Student: The target is a bacterial flavodoxin family protein, with this sequence: MKALVIYSSRTGNTKALAQVVYDALRGEKELVSINAVSQLNAGYDLIAVGFPVMAGKVEPRAKKLLTEFNKKAQKTKLFLFVTHGSLRNTALVNNVMEQAFQLVKGAEIAGAFTCQGEVNPKIIYKLSKSSRPPRWIDAAKYAKGHPTAEDAEELTEMIANLF

The starting design is a 68-residue minibinder: MKLSAEEAVEKLKRRYAELGLEPLQEGGPLSPEQEEVFDEVYELVADDPIALYYFLSEIAFGYEYVDD

Co-folded model of the target and the binder:
Amino acid sequence: MKALVIYSSRTGNTKALAQVVYDALRGEKELVSINAVSQLNAGYDLIAVGFPVMAGKVEPRAKKLLTEFNKKAQKTKLFLFVTHGSLRNTALVNNVMEQAFQLVKGAEIAGAFTCQGEVNPKIIYKLSKSSRPPRWIDAAKYAKGHPTAEDAEELTEMIANLF
Amino acid sequence: MKLSAEEAVEKLKRRYAELGLEPLQEGGPLSPEQEEVFDEVYELVADDPIALYYFLSEIAFGYEYVDD
Repeated sequence: MKALVIYSSRTGNTKALAQVVYDALRGEKELVSINAVSQLNAGYDLIAVGFPVMAGKVEPRAKKLLTEFNKKAQKTKLFLFVTHGSLRNTALVNNVMEQAFQLVKGAEIAGAFTCQGEVNPKIIYKLSKSSRPPRWIDAAKYAKGHPTAEDAEELTEMIANLF
Repeated sequence: MKLSAEEAVEKLKRRYAELGLEPLQEGGPLSPEQEEVFDEVYELVADDPIALYYFLSEIAFGYEYVDD
């Protein structure tokens, strides 16, 4: 089996999960930042794509990649791993996952994983000092400490069960 | 080119007006056409996490954004 792990990450949470996916995969495997992907090559059995939720949407770089995947990848299975700041598995997260699945509606989905990712405390600090702090700042504290070791274990098991 | 959050918000609003799209609305979802413009502007701030998060906070009003 040949696998490719692609991540779009702003503050490192999604990159950390991408490493977990990579480490759990067996066989020939690659790990790349979405910023280094100019186009999707053929020949992978599995492509895993990781991205954060942004403004209630699939992160735009990931959206572009998934749209390209849907045009080109015919027999490649897709796995999605998504970080978000929500405290609960809310309608917002479910809606974003539906958006992602719609982008790749012709694809075979091997699985999907979502978990919280902590907003960088330095970013929270700088925004909280502004004259008009964002309304979401208080909610972001509930993502503190995520992804956890338990999140990583769950993701590892999910990937191991794909074989 | 890279934009500050304020420049990105101004650019987004200007582009909506140029294309005849509805202005940003508090709490409402973006139309497909508004989303395309958002994606273009996102690329101009996405590599500066602080600017990005200020930009996102300015364009997403109300509680819908809080679950992000």

What is the site like?

Tutor: It combines positively charged target residues, including Arg10, Lys57, Arg61 and Lys63, with nonpolar ones such as Met54, Pro60, Ile123 and Trp136. The binder meets it mainly with its second and third helices, which are followed by a tail loop. Every structure and binding effect here is computed rather than measured.

Student: Round 1 makes E35S and E43D in helix 2, and L52R and S57A in helix 3. The glutamates form salt bridges with target Lys57, Lys63 and Arg61; Leu52 touches target Arg10 and Met54, and Ser57 target Pro134. Is predicted binding stronger or weaker?

Tutor: Far weaker, with no reliable pose. An arginine beside target Arg10 may be repelled, but any of the four mutations could contribute.

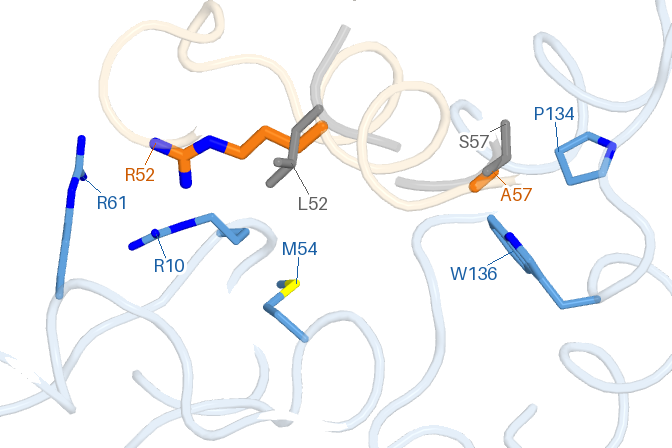
S57A and L52R on the earlier pose near target Arg10, Met54 and Pro134, with old side chains gray, new ones orange and target residues blue. In every panel, a dashed line is a polar contact in that particular model; the description keeps to bonds found in a majority of the models.

Student: Round 2 tries F38E in helix 2, where the ring rests on target Lys57 and Pro60. How does it fare?

Tutor: Worse in the prediction, and its placement is uncertain. A possible attraction to the lysine apparently cannot replace the ring's packing.

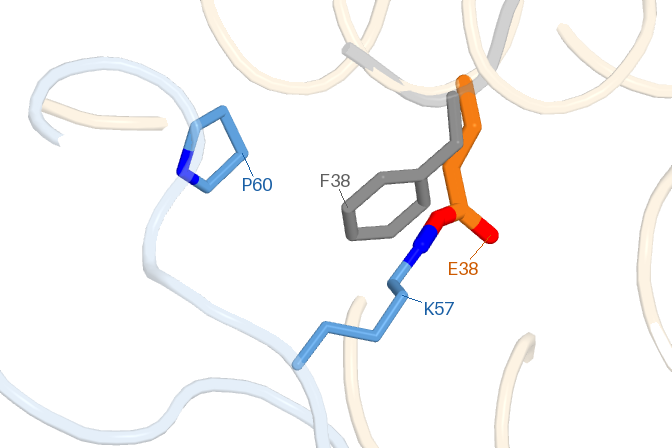
F38E beside target Lys57 and Pro60.

Student: Round 3 combines E35D, I50Q, Y54Q and D67N. Glu35 pairs with the two target lysines; helix 3's Ile50 touches target Lys126, and Tyr54 target Leu127 and Ser130. The tail's Asp67 grazes target Ser86, Thr90 and Leu92. Which way does predicted binding move?

Tutor: Hardly at all. In a shifted pose, Asp35 keeps both salt bridges, the glutamines lose steady contact, and Asn67 meets target Val119. Gains and losses may cancel.

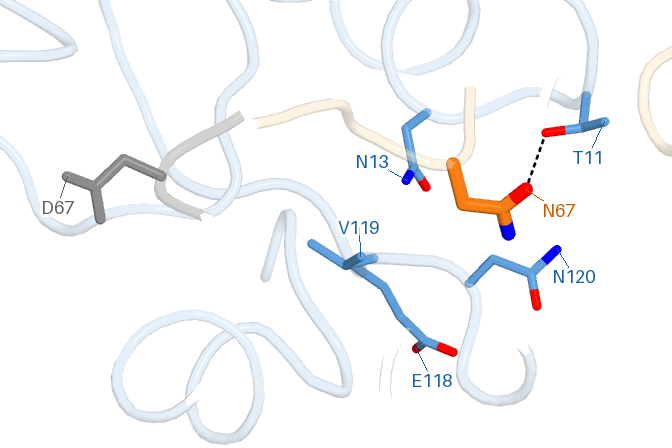
D67N near target Asn13 and Val119, with the old binder laid onto the new pose.

Student: Round 4 is D39E in helix 2. Asp39 touches target Pro60 and pairs with target Lys63. Would the binder lose grip?

Tutor: Yes, its predicted grip loosens, and no clear pose emerges. The charge is unchanged, so the extra length probably fits poorly.

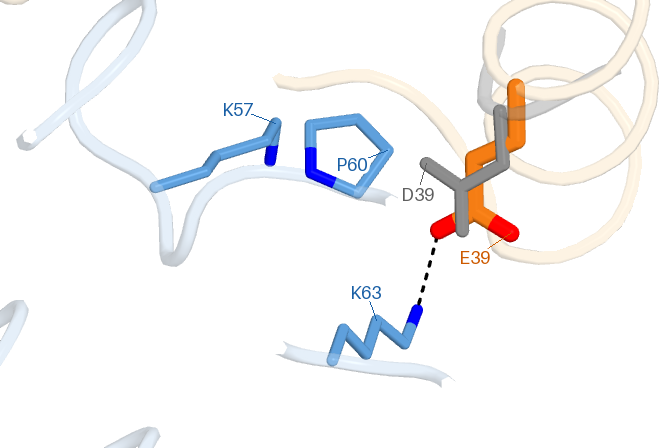
D39E beside target Lys57, Pro60 and Lys63.

Student: Round 5 is E43M, replacing the glutamate paired with target Arg61. Does that leave binding unchanged?

Tutor: Yes, roughly, as modelled. The pose shifts, and methionine lies against target Pro60, Arg61 and Lys64. Packing may compensate for the missing salt bridge.

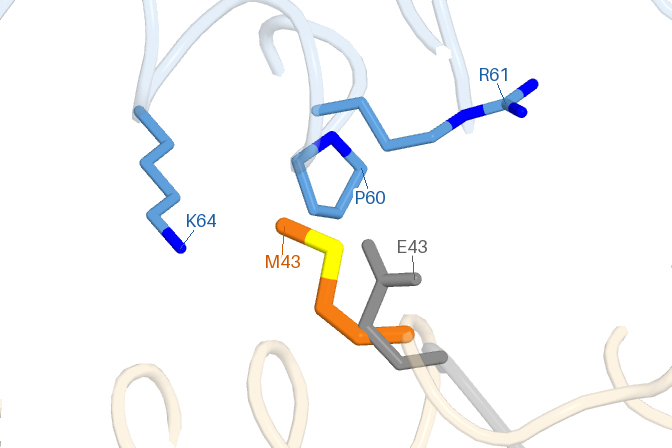
E43M beside target Pro60, Arg61 and Lys64.

Student: Round 6 is P49M in helix 3, where proline touches target Thr11. True or false: it boosts affinity.

Tutor: False; predicted affinity stays about level. Methionine also reaches target Arg10 and Ile123, but the pose shifts and binder Tyr53 leaves target Val119, perhaps offsetting that gain.

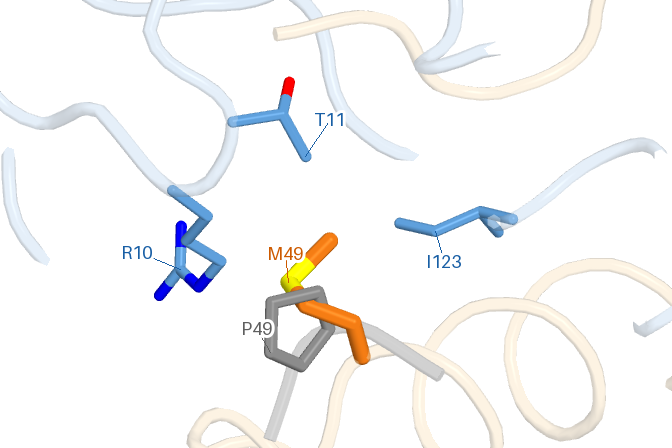
P49M beside target Arg10, Thr11 and Ile123.

Student: Round 7, D39R, returns to the aspartate paired with target Lys63. Stronger or weaker?

Tutor: Far weaker in the prediction, without a dependable pose. Arginine is long and brings positive charge toward a lysine, which may explain why it does worse than glutamate.

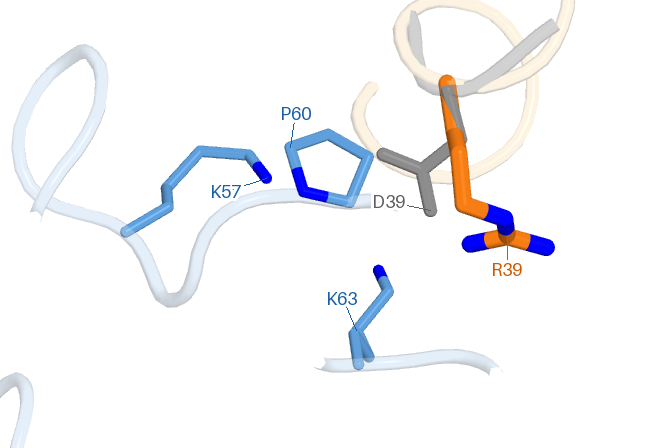
D39R on the earlier pose, near target Lys57, Pro60 and Lys63.

Student: Round 8, F38Q, replaces the ring against target Lys57 and Pro60 with a neutral amide. How does it compare?

Tutor: It is predicted to fare worse and cannot be placed confidently. Both polar replacements suffer, suggesting that nonpolar bulk matters here. The starting design remains the best design so far.

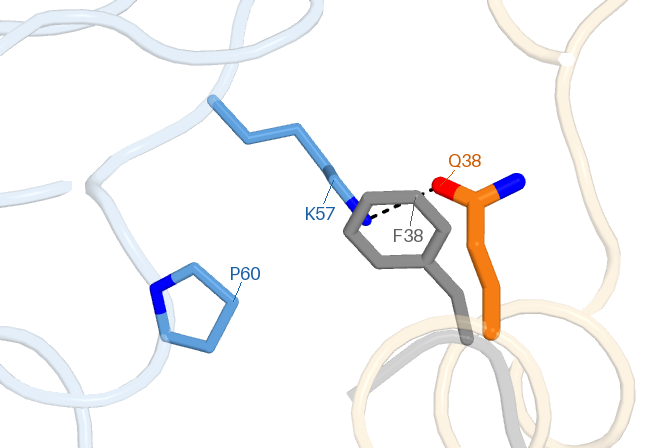
F38Q beside target Lys57 and Pro60.

Student: Round 9 is D67V, at the tail aspartate that skims target Ser86, Thr90 and Leu92. In which direction does binding go?

Tutor: Upward, as computed, so D67V is kept. The pose shifts: valine nestles against target Thr83, His84 and Gly117, and its backbone hydrogen-bonds to target Asn13. A compact nonpolar side chain is probably easier to bury there than a charge.

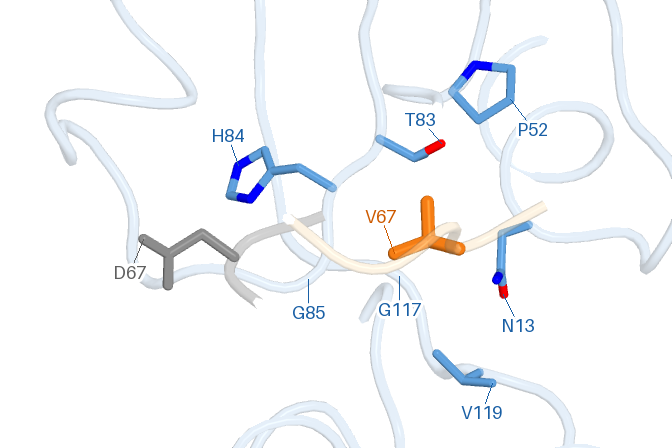
D67V near target Asn13, Thr83, His84 and Gly117, with the old binder laid onto the new pose.

Student: Round 10 adds Y63R in the tail, where tyrosine touches target Ala55. Would the grip loosen?

Tutor: No, it is expected to tighten, and Y63R is kept. Arginine touches the same alanine, so the contacts don't explain the gain.

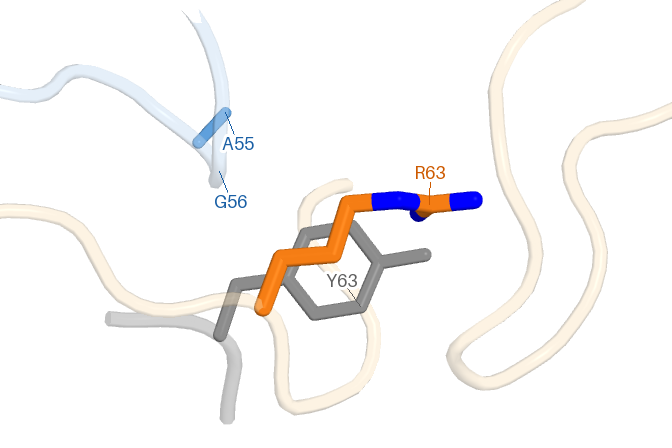
Y63R beside target Ala55 and Gly56.

Student: Round 11 is E35N, at the glutamate bridging target Lys57 and Lys63. Is binding unchanged?

Tutor: No, predicted binding goes down. Asparagine hydrogen-bonds to target Lys57, probably a poor exchange for the salt bridges.

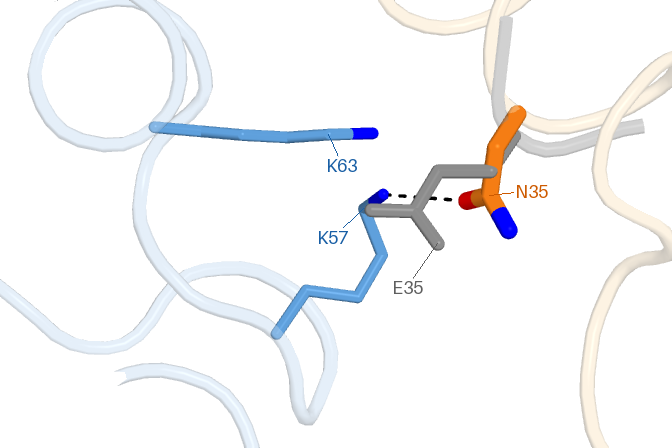
E35N beside target Lys57 and Lys63.

Student: Round 12 combines E35N, I50L, Y54L and A60G. Glu35 has those bridges, Ile50 touches target Ile123 and Lys126, Tyr54 touches target Leu127 and Ser130, and loop residue Ala60 has no lasting contact. True or false: affinity rises.

Tutor: True, predicted affinity rises, and all four carry forward. Both leucines touch target Leu127, with Leu54 also reaching target Pro134. Asn35 rests on target Lys57, Gly60 stays out of contact, and binder Arg63 gains a hydrogen bond to the backbone of target Gly85. Since E35N alone hurts, the others probably outweigh it, perhaps through better packing or a more flexible tail.

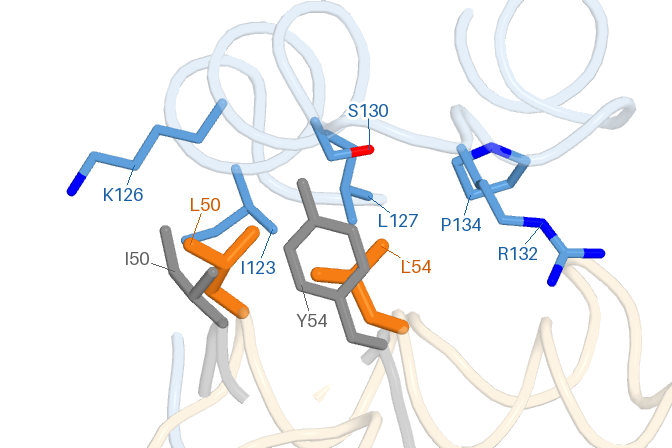
Y54L and I50L near target Lys126, Leu127, Ser130 and Pro134.

Student: Round 13 makes A46E, E58A, R63Y and E64D. Ala46, between the helices, bonds through its backbone to target Arg10, and helix 3's Glu58 pairs with target Arg132. Arg63 and Glu64 both hydrogen-bond to target Gly85. Stronger or weaker than the best design so far?

Tutor: Far weaker, by prediction. Glu46 gains salt bridges with target Arg10 and Arg61 but sits near the like-charged target Glu59. The links to target Arg132 and Gly85 disappear. These losses plausibly matter, though their shares are unknown.

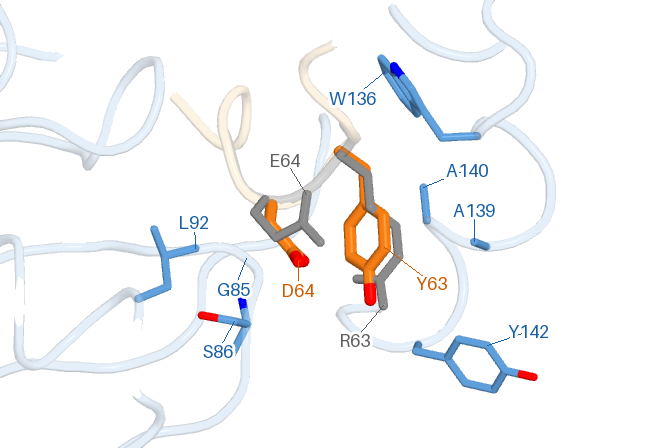
R63Y and E64D near target Gly85, Ser86, Trp136 and Ala140.

Student: Round 14 is E64Q alone. Glu64 lies against target Gly85 and Leu92, sharing a backbone hydrogen bond with that glycine. How does the variant fare?

Tutor: Worse, as modelled. Glutamine keeps the leucine contact but loses the glycine. Glutamate may help position the tail so that the backbones can pair.

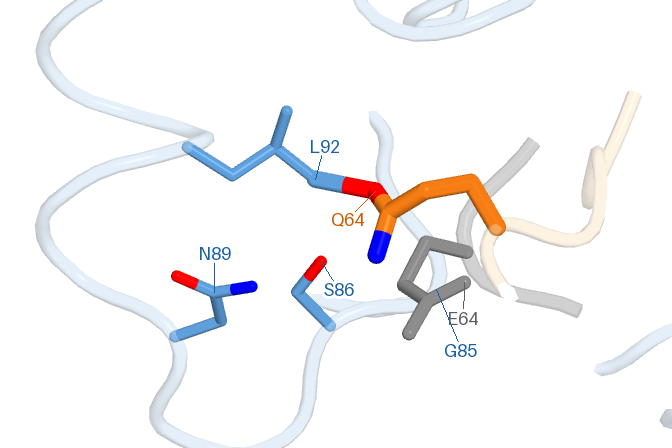
E64Q near target Gly85 and Leu92.

Student: Round 15 makes A46W, S57W, F61L and V67L. Ala46 bonds to target Arg10, Ser57 touches target Pro134 and Trp136, the tail's Phe61 touches target Ala55, and Val67 sits by target Thr83 and His84. Which way does binding move?

Tutor: Sharply downward in the prediction. Both tryptophans make contact, but the backbone bond at position 46 goes, Leu61 only brushes the alanine, and Leu67 leaves valine's niche for target Trp136. Added bulk may be responsible, though no mutation is isolated.

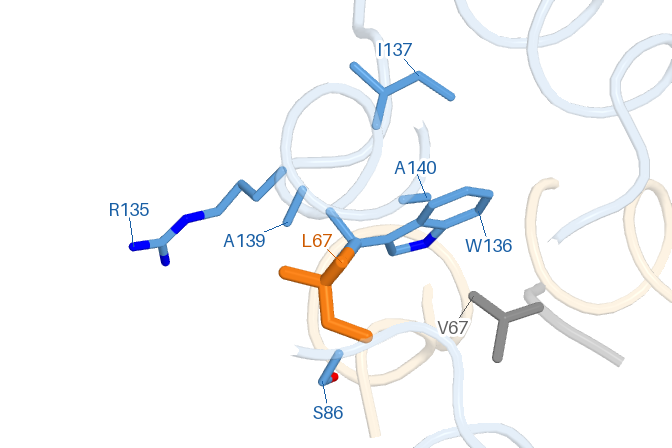
V67L near target Ser86 and Trp136, with the old binder laid onto the new pose.

Student: Round 16 makes E43Y, P49Y, Y53W and L56K. Glu43 pairs with target Arg61. In helix 3, Pro49 touches target Arg10, Thr11 and Ile123, Tyr53 target Ile123 and Leu127, and Leu56 target Met54. Would it lose grip?

Tutor: Yes, the predicted grip loosens greatly, leaving no trustworthy pose. Larger rings may crowd the interface, and lysine may suit the target's methionine poorly.

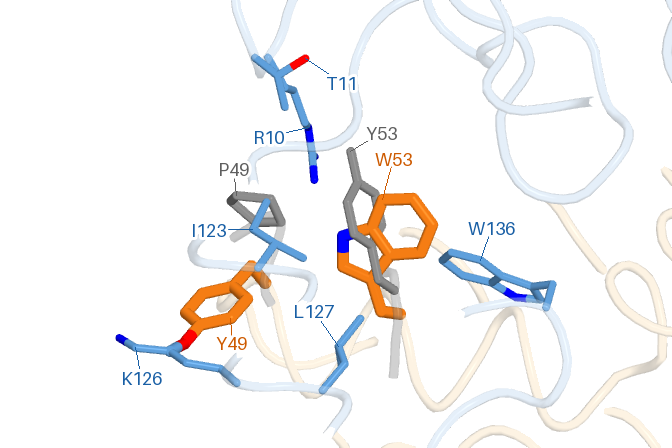
Y53W and P49Y near target Arg10, Thr11, Ile123 and Leu127.

Student: Round 17 makes E43Q, L54V, F61K and Y65D. The first three positions touch target Arg61, Leu127 and Ala55, respectively, while the tail's Tyr65 covers target Val53 through Gly56, plus Leu92. Does binding stay the same?

Tutor: No, computed binding falls steeply. Gln43, Val54 and Lys61 scarcely reach the target, and Asp65 retains only target Leu92. The combined loss of packing is a likely cause.

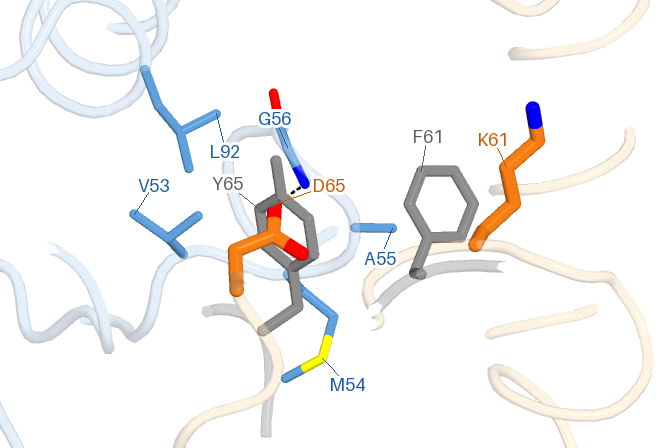
Y65D and F61K near target Val53, Met54, Ala55 and Leu92.

Student: Round 18 makes F38M, S57T, R63Y and V67D. Phe38 touches target Ala55, Lys57 and Pro60, and Ser57 target Pro134 and Trp136. Arg63 bonds to target Gly85, and Val67 occupies its niche. True or false: affinity improves.

Tutor: False; predicted affinity drops greatly. In a shifted pose, Thr57 adds a hydrogen bond to target Trp136, but Met38 and Tyr63 make only glancing contact, and Asp67 has no steady partner. Losing several anchors probably outweighs the new bond.

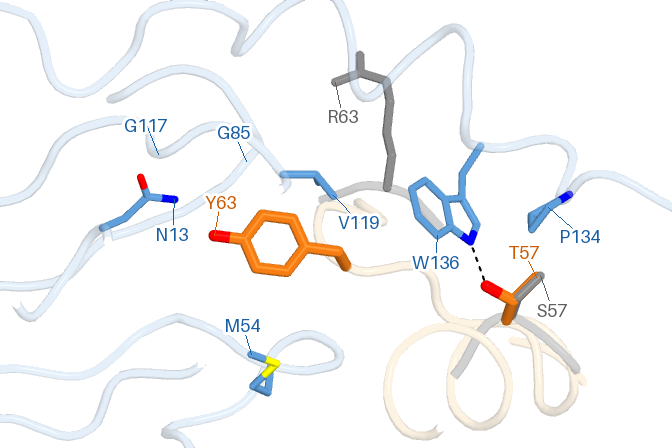
R63Y and S57T near target Gly85, Pro134 and Trp136, with the old binder laid onto the new pose.

Student: Which design is best overall?

Tutor: The one from round 12, carrying E35N, I50L, Y54L, A60G, Y63R and D67V. It is predicted to bind far better than the start, with a confidently modelled interface: MKLSAEEAVEKLKRRYAELGLEPLQEGGPLSPEQNEVFDEVYELVADDPLALYLFLSEIGFGREYVVD

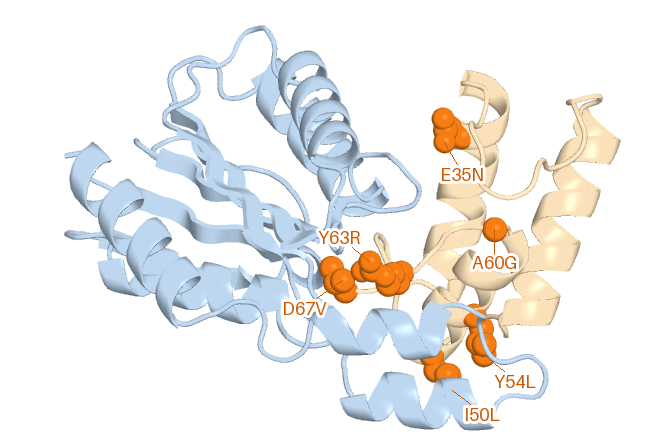
The final complex, with the target pale blue, the binder pale orange and side chains that differ from the start as orange spheres.

Student: So what does this target want from a binder?

Tutor: On binder helix 2, the predictions favor a nonpolar ring at 38 against target Pro60 and a short acid at 39 beside the target lysines. Glutamate beats asparagine at 35 when compared alone, while 43 tolerates methionine. Binder Tyr42 hydrogen-bonds to target Arg10 and Glu59, but is never varied.

On helix 3, they favor nonpolar packing against target Met54, Ile123 and Leu127, although the leucines at 50 and 54 are supported only as part of a group.

In the tail, they favor arginine at 63 and glutamate at 64 near target Gly85, and compact valine at 67. Binder Tyr65 adds broad packing, and Asp68, also never varied, hydrogen-bonds along target Ser9 to Thr14.

The predictions argue against polar replacements at 38, longer or positive side chains at 39 and glutamine at 64. Less certainly, they disfavor extra bulk on helix 3 and charges at its nonpolar contacts or at tail positions 61, 65 and 67.